Student: The target is a four helix bundle protein from unclassified Gemmatimonadota: MAVVRQLASLEAWKCANALARSAYRLTLRKPLSGHFGLSDQIRRAAVSVPANMVEGYALGTTLQFIRCLRVAFGSAAELHCQLEIARDLDLLGDGGGEAELKLAERVIRLLVGLLRKLGARTPHTPFPFPHSPFPIRRRSQESPS

The starting design is an 87-residue minibinder: SARRTVRALAEAIALMLGDDDDDEDERDENLMMRALYLIERLLQLRRRGRVDDDESEDYIDEIESLADSIKNPEQRDIVESALERVR

How does it sit?

Tutor: Its second helix lies along the target's helices, with binder Tyr37 against the target's Trp13, Val47, Pro50 and Ala51 and hydrogen bonded to Asn17. Binder Glu29 and Arg41 pair with opposite charges. Helix 1 covers the target's Trp13, Val54 and Tyr57, while helix 4 reaches Tyr24 and Leu28. All structures and outcomes here are computed predictions, with no binding measured.

Student: What happens with glutamine in place of the binder's Tyr37?

Tutor: The mutant ranks far lower than the parent sequence, the best design so far. Glutamine still touches the target's Val47, Pro50 and Ala51, but loses Trp13 and the hydrogen bond to Asn17, which may explain the drop.

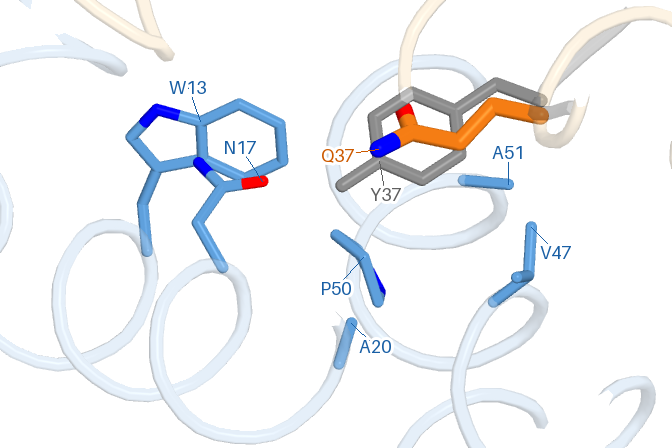
Glutamine in place of Tyr37 near the target's Trp13 and Asn17, with the old side chain gray, the new orange and target residues blue. Throughout, dashed lines are the polar contacts of just the one model drawn; the discussion ignores those that don't recur across predictions.

Student: And tyrosine in place of Glu40?

Tutor: It ranks about level, so the parent sequence stays. The ring keeps the target's Val47 and trades Ser48 for Tyr24, Arg43 and Arg44. Binder Met16 and Leu36 lose contacts, perhaps cancelling any gain.

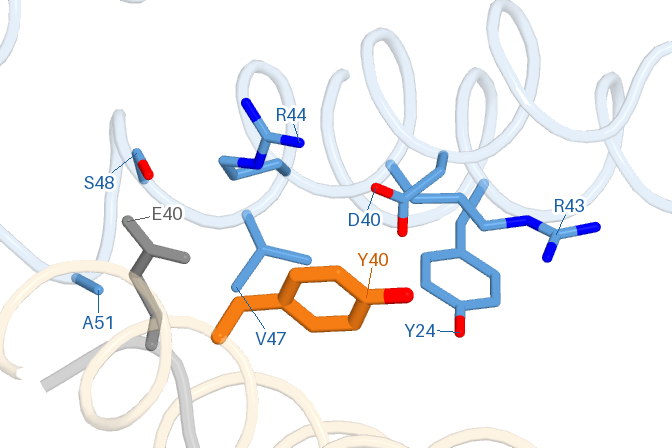
Tyrosine in place of Glu40, with the target's Tyr24, Arg43, Arg44 and Val47.

Student: What about phenylalanine in place of Leu17, valine in place of Leu36 and tyrosine in place of Ile78?

Tutor: Together they are expected to hurt. Phenylalanine keeps the target's Trp13, but the shorter valine loses Tyr24, and the new tyrosine leaves Tyr24 and Leu28 for Arg43. Uncovering that hydrophobic patch is a plausible cost.

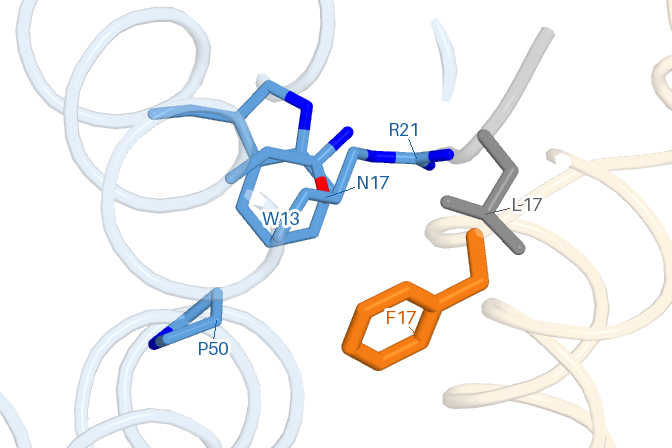
Phenylalanine in place of Leu17, beside the target's Trp13 and Asn17.

Student: Glutamate in place of Tyr37, isoleucine in place of Arg41 and lysine in place of Gln44?

Tutor: This mutant ranks lower. Glutamate loses the target's Trp13, Asn17 and Val47, and puts a charge against nonpolar Pro50 and Ala51. Isoleucine gives up the salt bridge to the target's Glu55, although lysine supplies one and hydrogen bonds to Asn52.

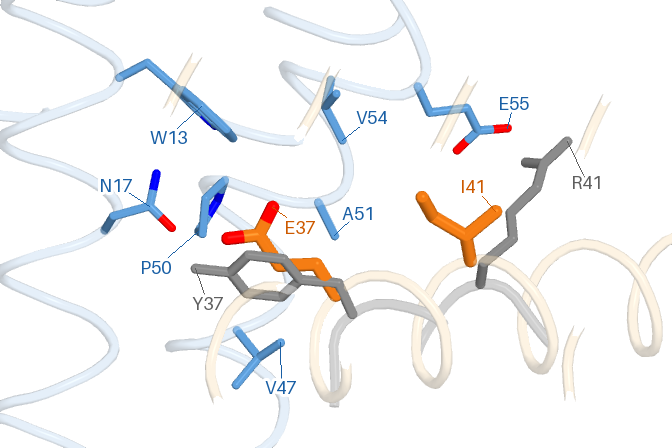
Glutamate in place of Tyr37 and isoleucine in place of Arg41, with the target's Pro50, Ala51 and Glu55.

Student: How does glutamine in place of Glu40 do?

Tutor: It is predicted to impair binding. The side chain keeps the target's Val47 but slips off Ser48. Losing charge near the target's Arg44 could matter, yet neutral tyrosine is tolerated, so charge cannot be the whole explanation.

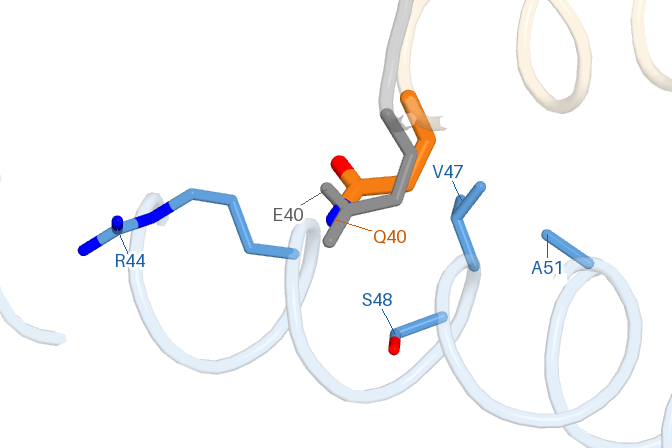
Glutamine in place of Glu40, with the target's Arg44, Val47 and Ser48.

Student: Tyrosine in place of Leu9, with asparagine in place of Tyr37?

Tutor: The pair ranks far lower, and the binder has no reliable placement from which to read contacts. Leu9 only grazes the target's Val54 beforehand. Asparagine may be too short to fill Tyr37's site, but either swap could be responsible.

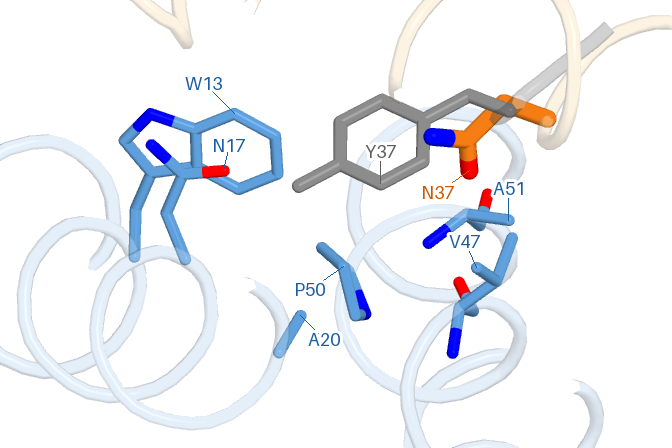
Asparagine in place of Tyr37, with the target's Trp13, Asn17 and Pro50.

Student: What does isoleucine in place of Arg4 do?

Tutor: It is predicted to improve binding, and this mutant becomes the parent sequence. Arginine in this loop has no stable contact, whereas isoleucine brushes the target's Ala58 and Leu59. A hydrophobic side chain probably suits that pair, though such light contact explains little. Binder Leu9 and Glu40 also gain packing on the target's Glu55 and Arg44, respectively.

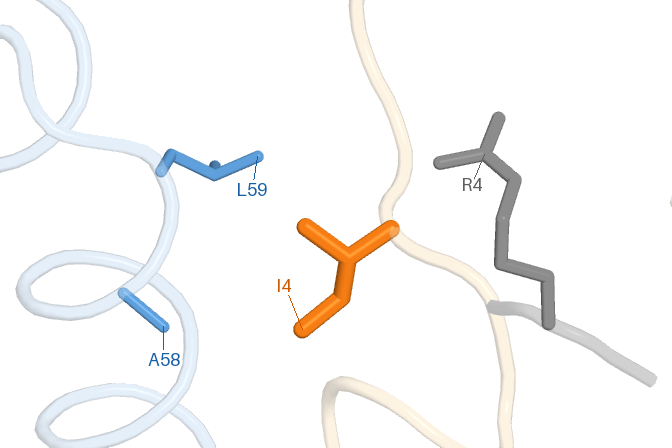
Isoleucine in place of Arg4 near the target's Ala58 and Leu59, with the old binder laid onto the new pose.

Student: Lysine in place of Leu36, plus phenylalanine in place of Tyr37?

Tutor: These are expected to hurt badly, leaving the binder's position uncertain. Lysine brings charge where leucine rests on the target's Tyr24, and phenylalanine lacks a hydroxyl to bond with Asn17. Either might be costly.

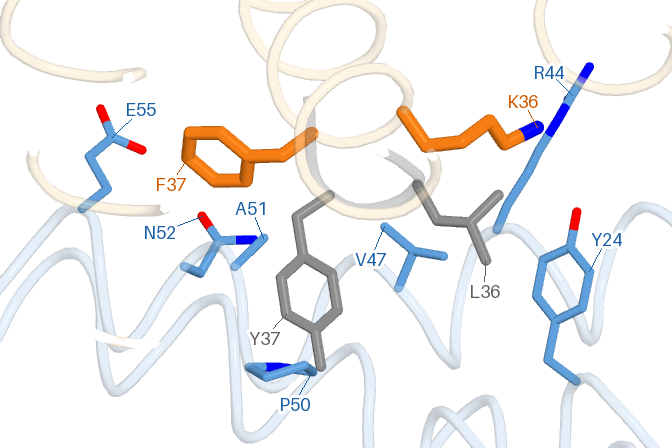
Lysine in place of Leu36 and phenylalanine in place of Tyr37, with the target's Tyr24, Val47 and Pro50.

Student: Phenylalanine in place of Glu29, lysine in place of Arg41 and phenylalanine in place of Arg47?

Tutor: The combination ranks lower. Phe29 lies against the target's Arg21 and Arg25 but cannot keep the salt bridge to Arg25, a possible cost. Lysine preserves the pairing with the target's Glu55. Phe47 removes a positive charge near the target's Arg44 without finding a lasting contact.

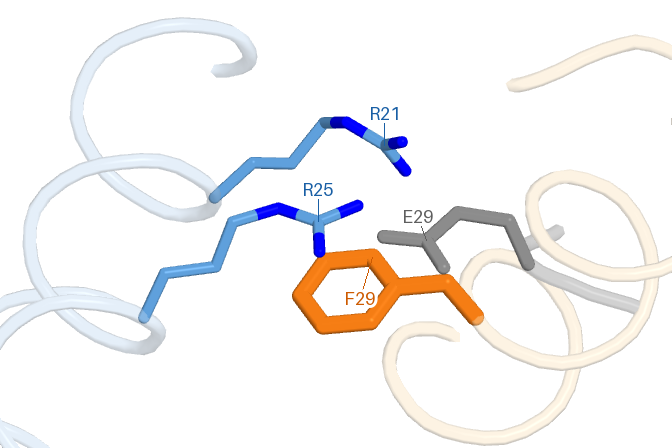
Phenylalanine in place of Glu29, beside the target's Arg21 and Arg25.

Student: What about glutamine in place of both Leu17 and Tyr37?

Tutor: This mutant ranks higher and takes over as the parent sequence. Binder Gln17 stays on the target's Trp13, which binder Ile13 now touches too. Gln37 retains the target's Val47, Pro50 and Ala51, and this time hydrogen bonds to Asn17. Its earlier poor showing comes without Ile4 or Gln17, so its value seems to depend on context.

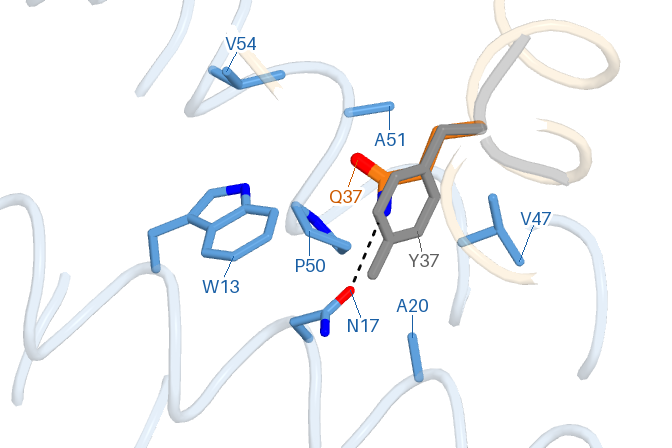
Glutamine in place of Tyr37, with the target's Asn17, Val47, Pro50 and Ala51.

Student: Phenylalanine in place of both Leu9 and Met16, with lysine in place of Gln44?

Tutor: The set is expected to help, and all three swaps enter the parent sequence. Phe9 adds the target's Ala51 to Val54 and Glu55. Phe16 gives up the target's Leu10 but keeps Trp13, Val54 and Tyr57, a natural setting for a ring. Lys44 turns a glancing contact with the target's Asn52 into a hydrogen bond and pairs with Glu55. No swap can be credited alone.

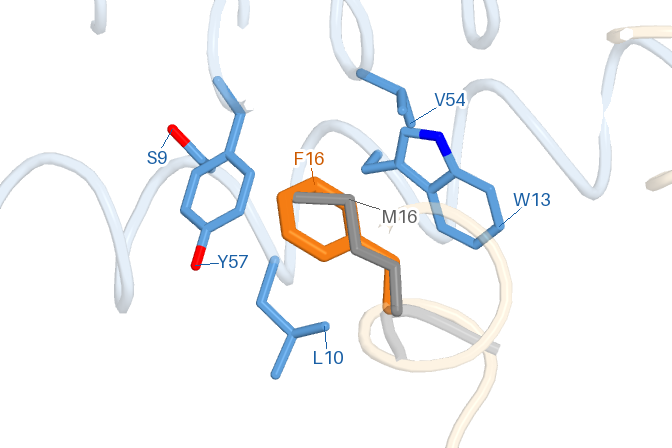
Phenylalanine in place of Met16, among the target's Trp13, Val54 and Tyr57.

Student: Glutamine in place of both Glu40 and Ile78, with phenylalanine in place of Arg41?

Tutor: They are predicted to impair binding. Gln40 trades packing on the target's Arg44 for hydrogen bonds to Ser48, and Gln78 adds one to Tyr24. Phenylalanine still touches the target's Glu55 but forfeits the salt bridge. The new bonds apparently don't compensate.

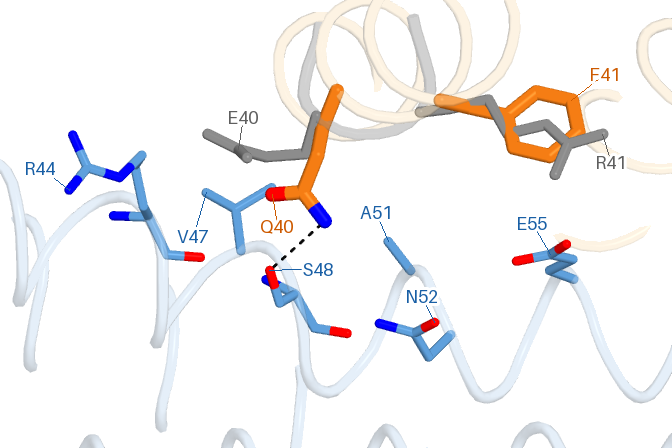
Glutamine in place of Glu40 and phenylalanine in place of Arg41, with the target's Ser48 and Glu55.

Student: And glutamine in place of Ile78 alone?

Tutor: That ranks far lower. It hydrogen bonds to the target's Tyr24 but loses Leu28, suggesting that this patch prefers an aliphatic partner. Binder Gln37 also loses its bond to the target's Asn17.

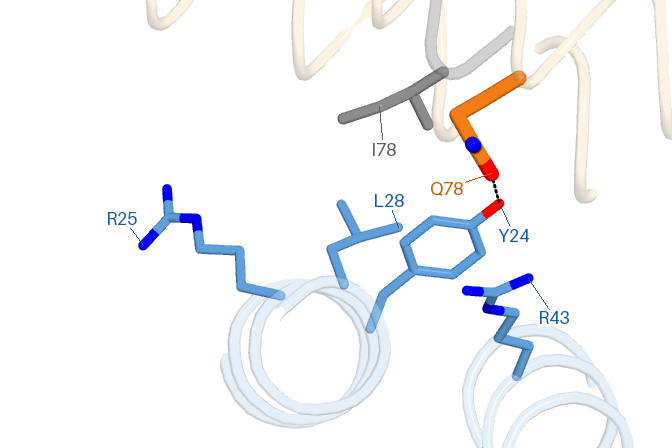
Glutamine in place of Ile78, beside the target's Tyr24 and Leu28.

Student: Methionine in place of Phe9, with glutamate in place of Arg85?

Tutor: Binding is predicted to be greatly impaired. Methionine keeps only the target's Glu55, losing Ala51 and Val54, while position 85 goes from skimming Arg44 to no consistent contact. Binder Ile13 and Gln17 leave the target's Trp13, so the ring may help seat helix 1, though the swaps aren't separated.

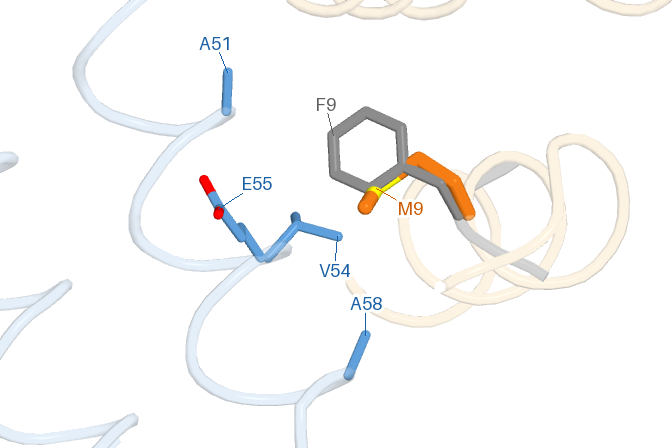
Methionine in place of Phe9, with the target's Ala51, Val54 and Glu55.

Student: Alanine in place of Leu15, with glutamine in place of Glu40?

Tutor: The mutant ranks far lower, with no dependable arrangement on the target. In the parent sequence, Leu15 hardly reaches the target's Tyr57, while Glu40 rests on Arg44 and Val47. Those contacts can't apportion the loss.

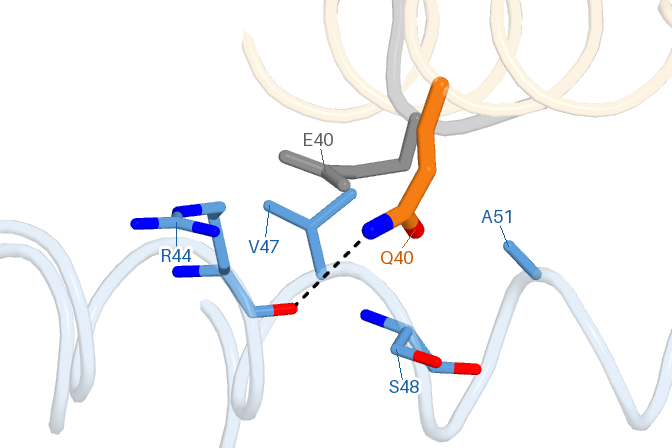
Glutamine in place of Glu40, near the target's Arg44 and Val47.

Student: What does glutamine in place of Glu40 do alone in this parent sequence?

Tutor: It is expected to hurt greatly. Glutamine hydrogen bonds to the target's Ser48 and the backbone of Arg44, but binder Phe9 loses the target's Ala51, and binder Ile13 and Gln17 lose Trp13. The binder may shift, gaining local bonds at the expense of packing elsewhere.

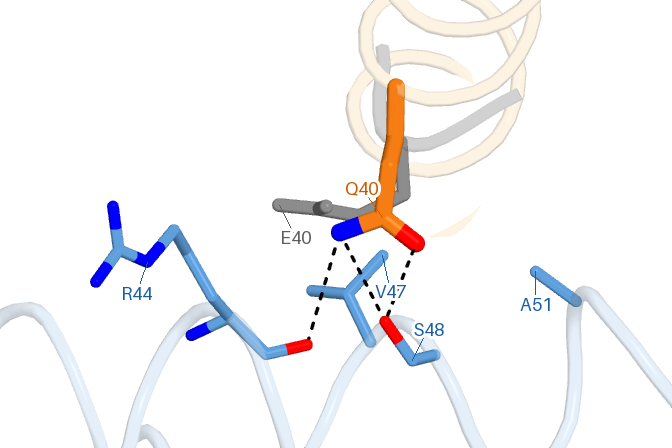
Glutamine in place of Glu40, beside the target's Arg44 and Ser48.

Student: And glutamine in place of both Glu40 and Glu74?

Tutor: This also ranks far lower. Gln40 makes the same bonds, and Gln74 loses the salt bridge to the target's Arg25. Since Gln40 alone causes a large drop, the share due to position 74 is unclear.

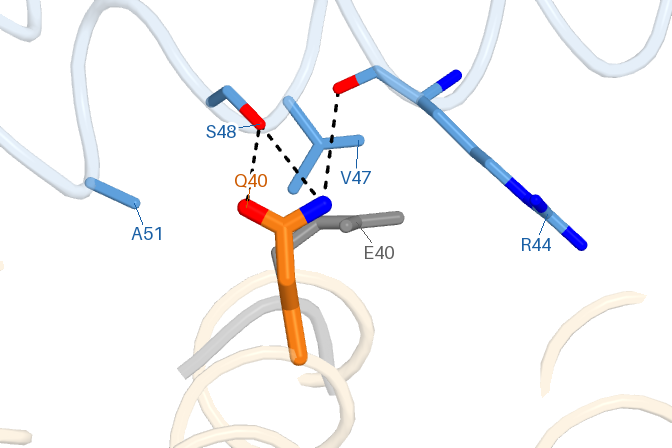
Glutamine in place of Glu40, with the target's Arg44, Val47 and Ser48.

Student: Which design ranks highest overall?

Tutor: The one carrying Ile4, Phe9, Phe16, Gln17, Gln37 and Lys44: SARITVRAFAEAIALFQGDDDDDEDERDENLMMRALQLIERLLKLRRRGRVDDDESEDYIDEIESLADSIKNPEQRDIVESALERVR

It ranks far higher than the start, with a confidently predicted interface.

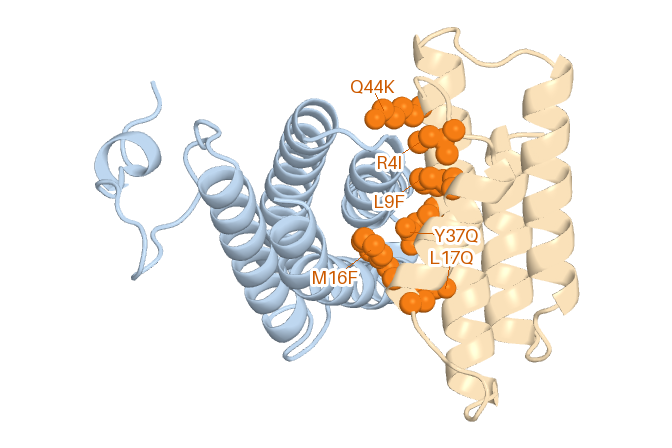
The final complex, with the target pale blue, the binder pale orange and changed side chains as orange spheres.

Student: So what does this target want from a binder?

Tutor: The predictions favor hydrophobic cover: isoleucine at binder position 4 for the target's Ala58 and Leu59, rings at 9 and 16 around its Val54 and Trp13, and Leu36 and Ile78 on its Tyr24. Binder position 37 does best packing on the target's Val47, Pro50 and Ala51 while hydrogen bonding to Asn17, through tyrosine or, alongside Ile4 and Gln17, glutamine.

Around these, the favored design sets Glu29 and Glu74 against the target's arginines, and Arg41 and Lys44 against its Glu55. Binder position 40 accepts glutamate or, in the starting design, tyrosine. The predictions argue against glutamine at 40 or 78, even when it adds hydrogen bonds.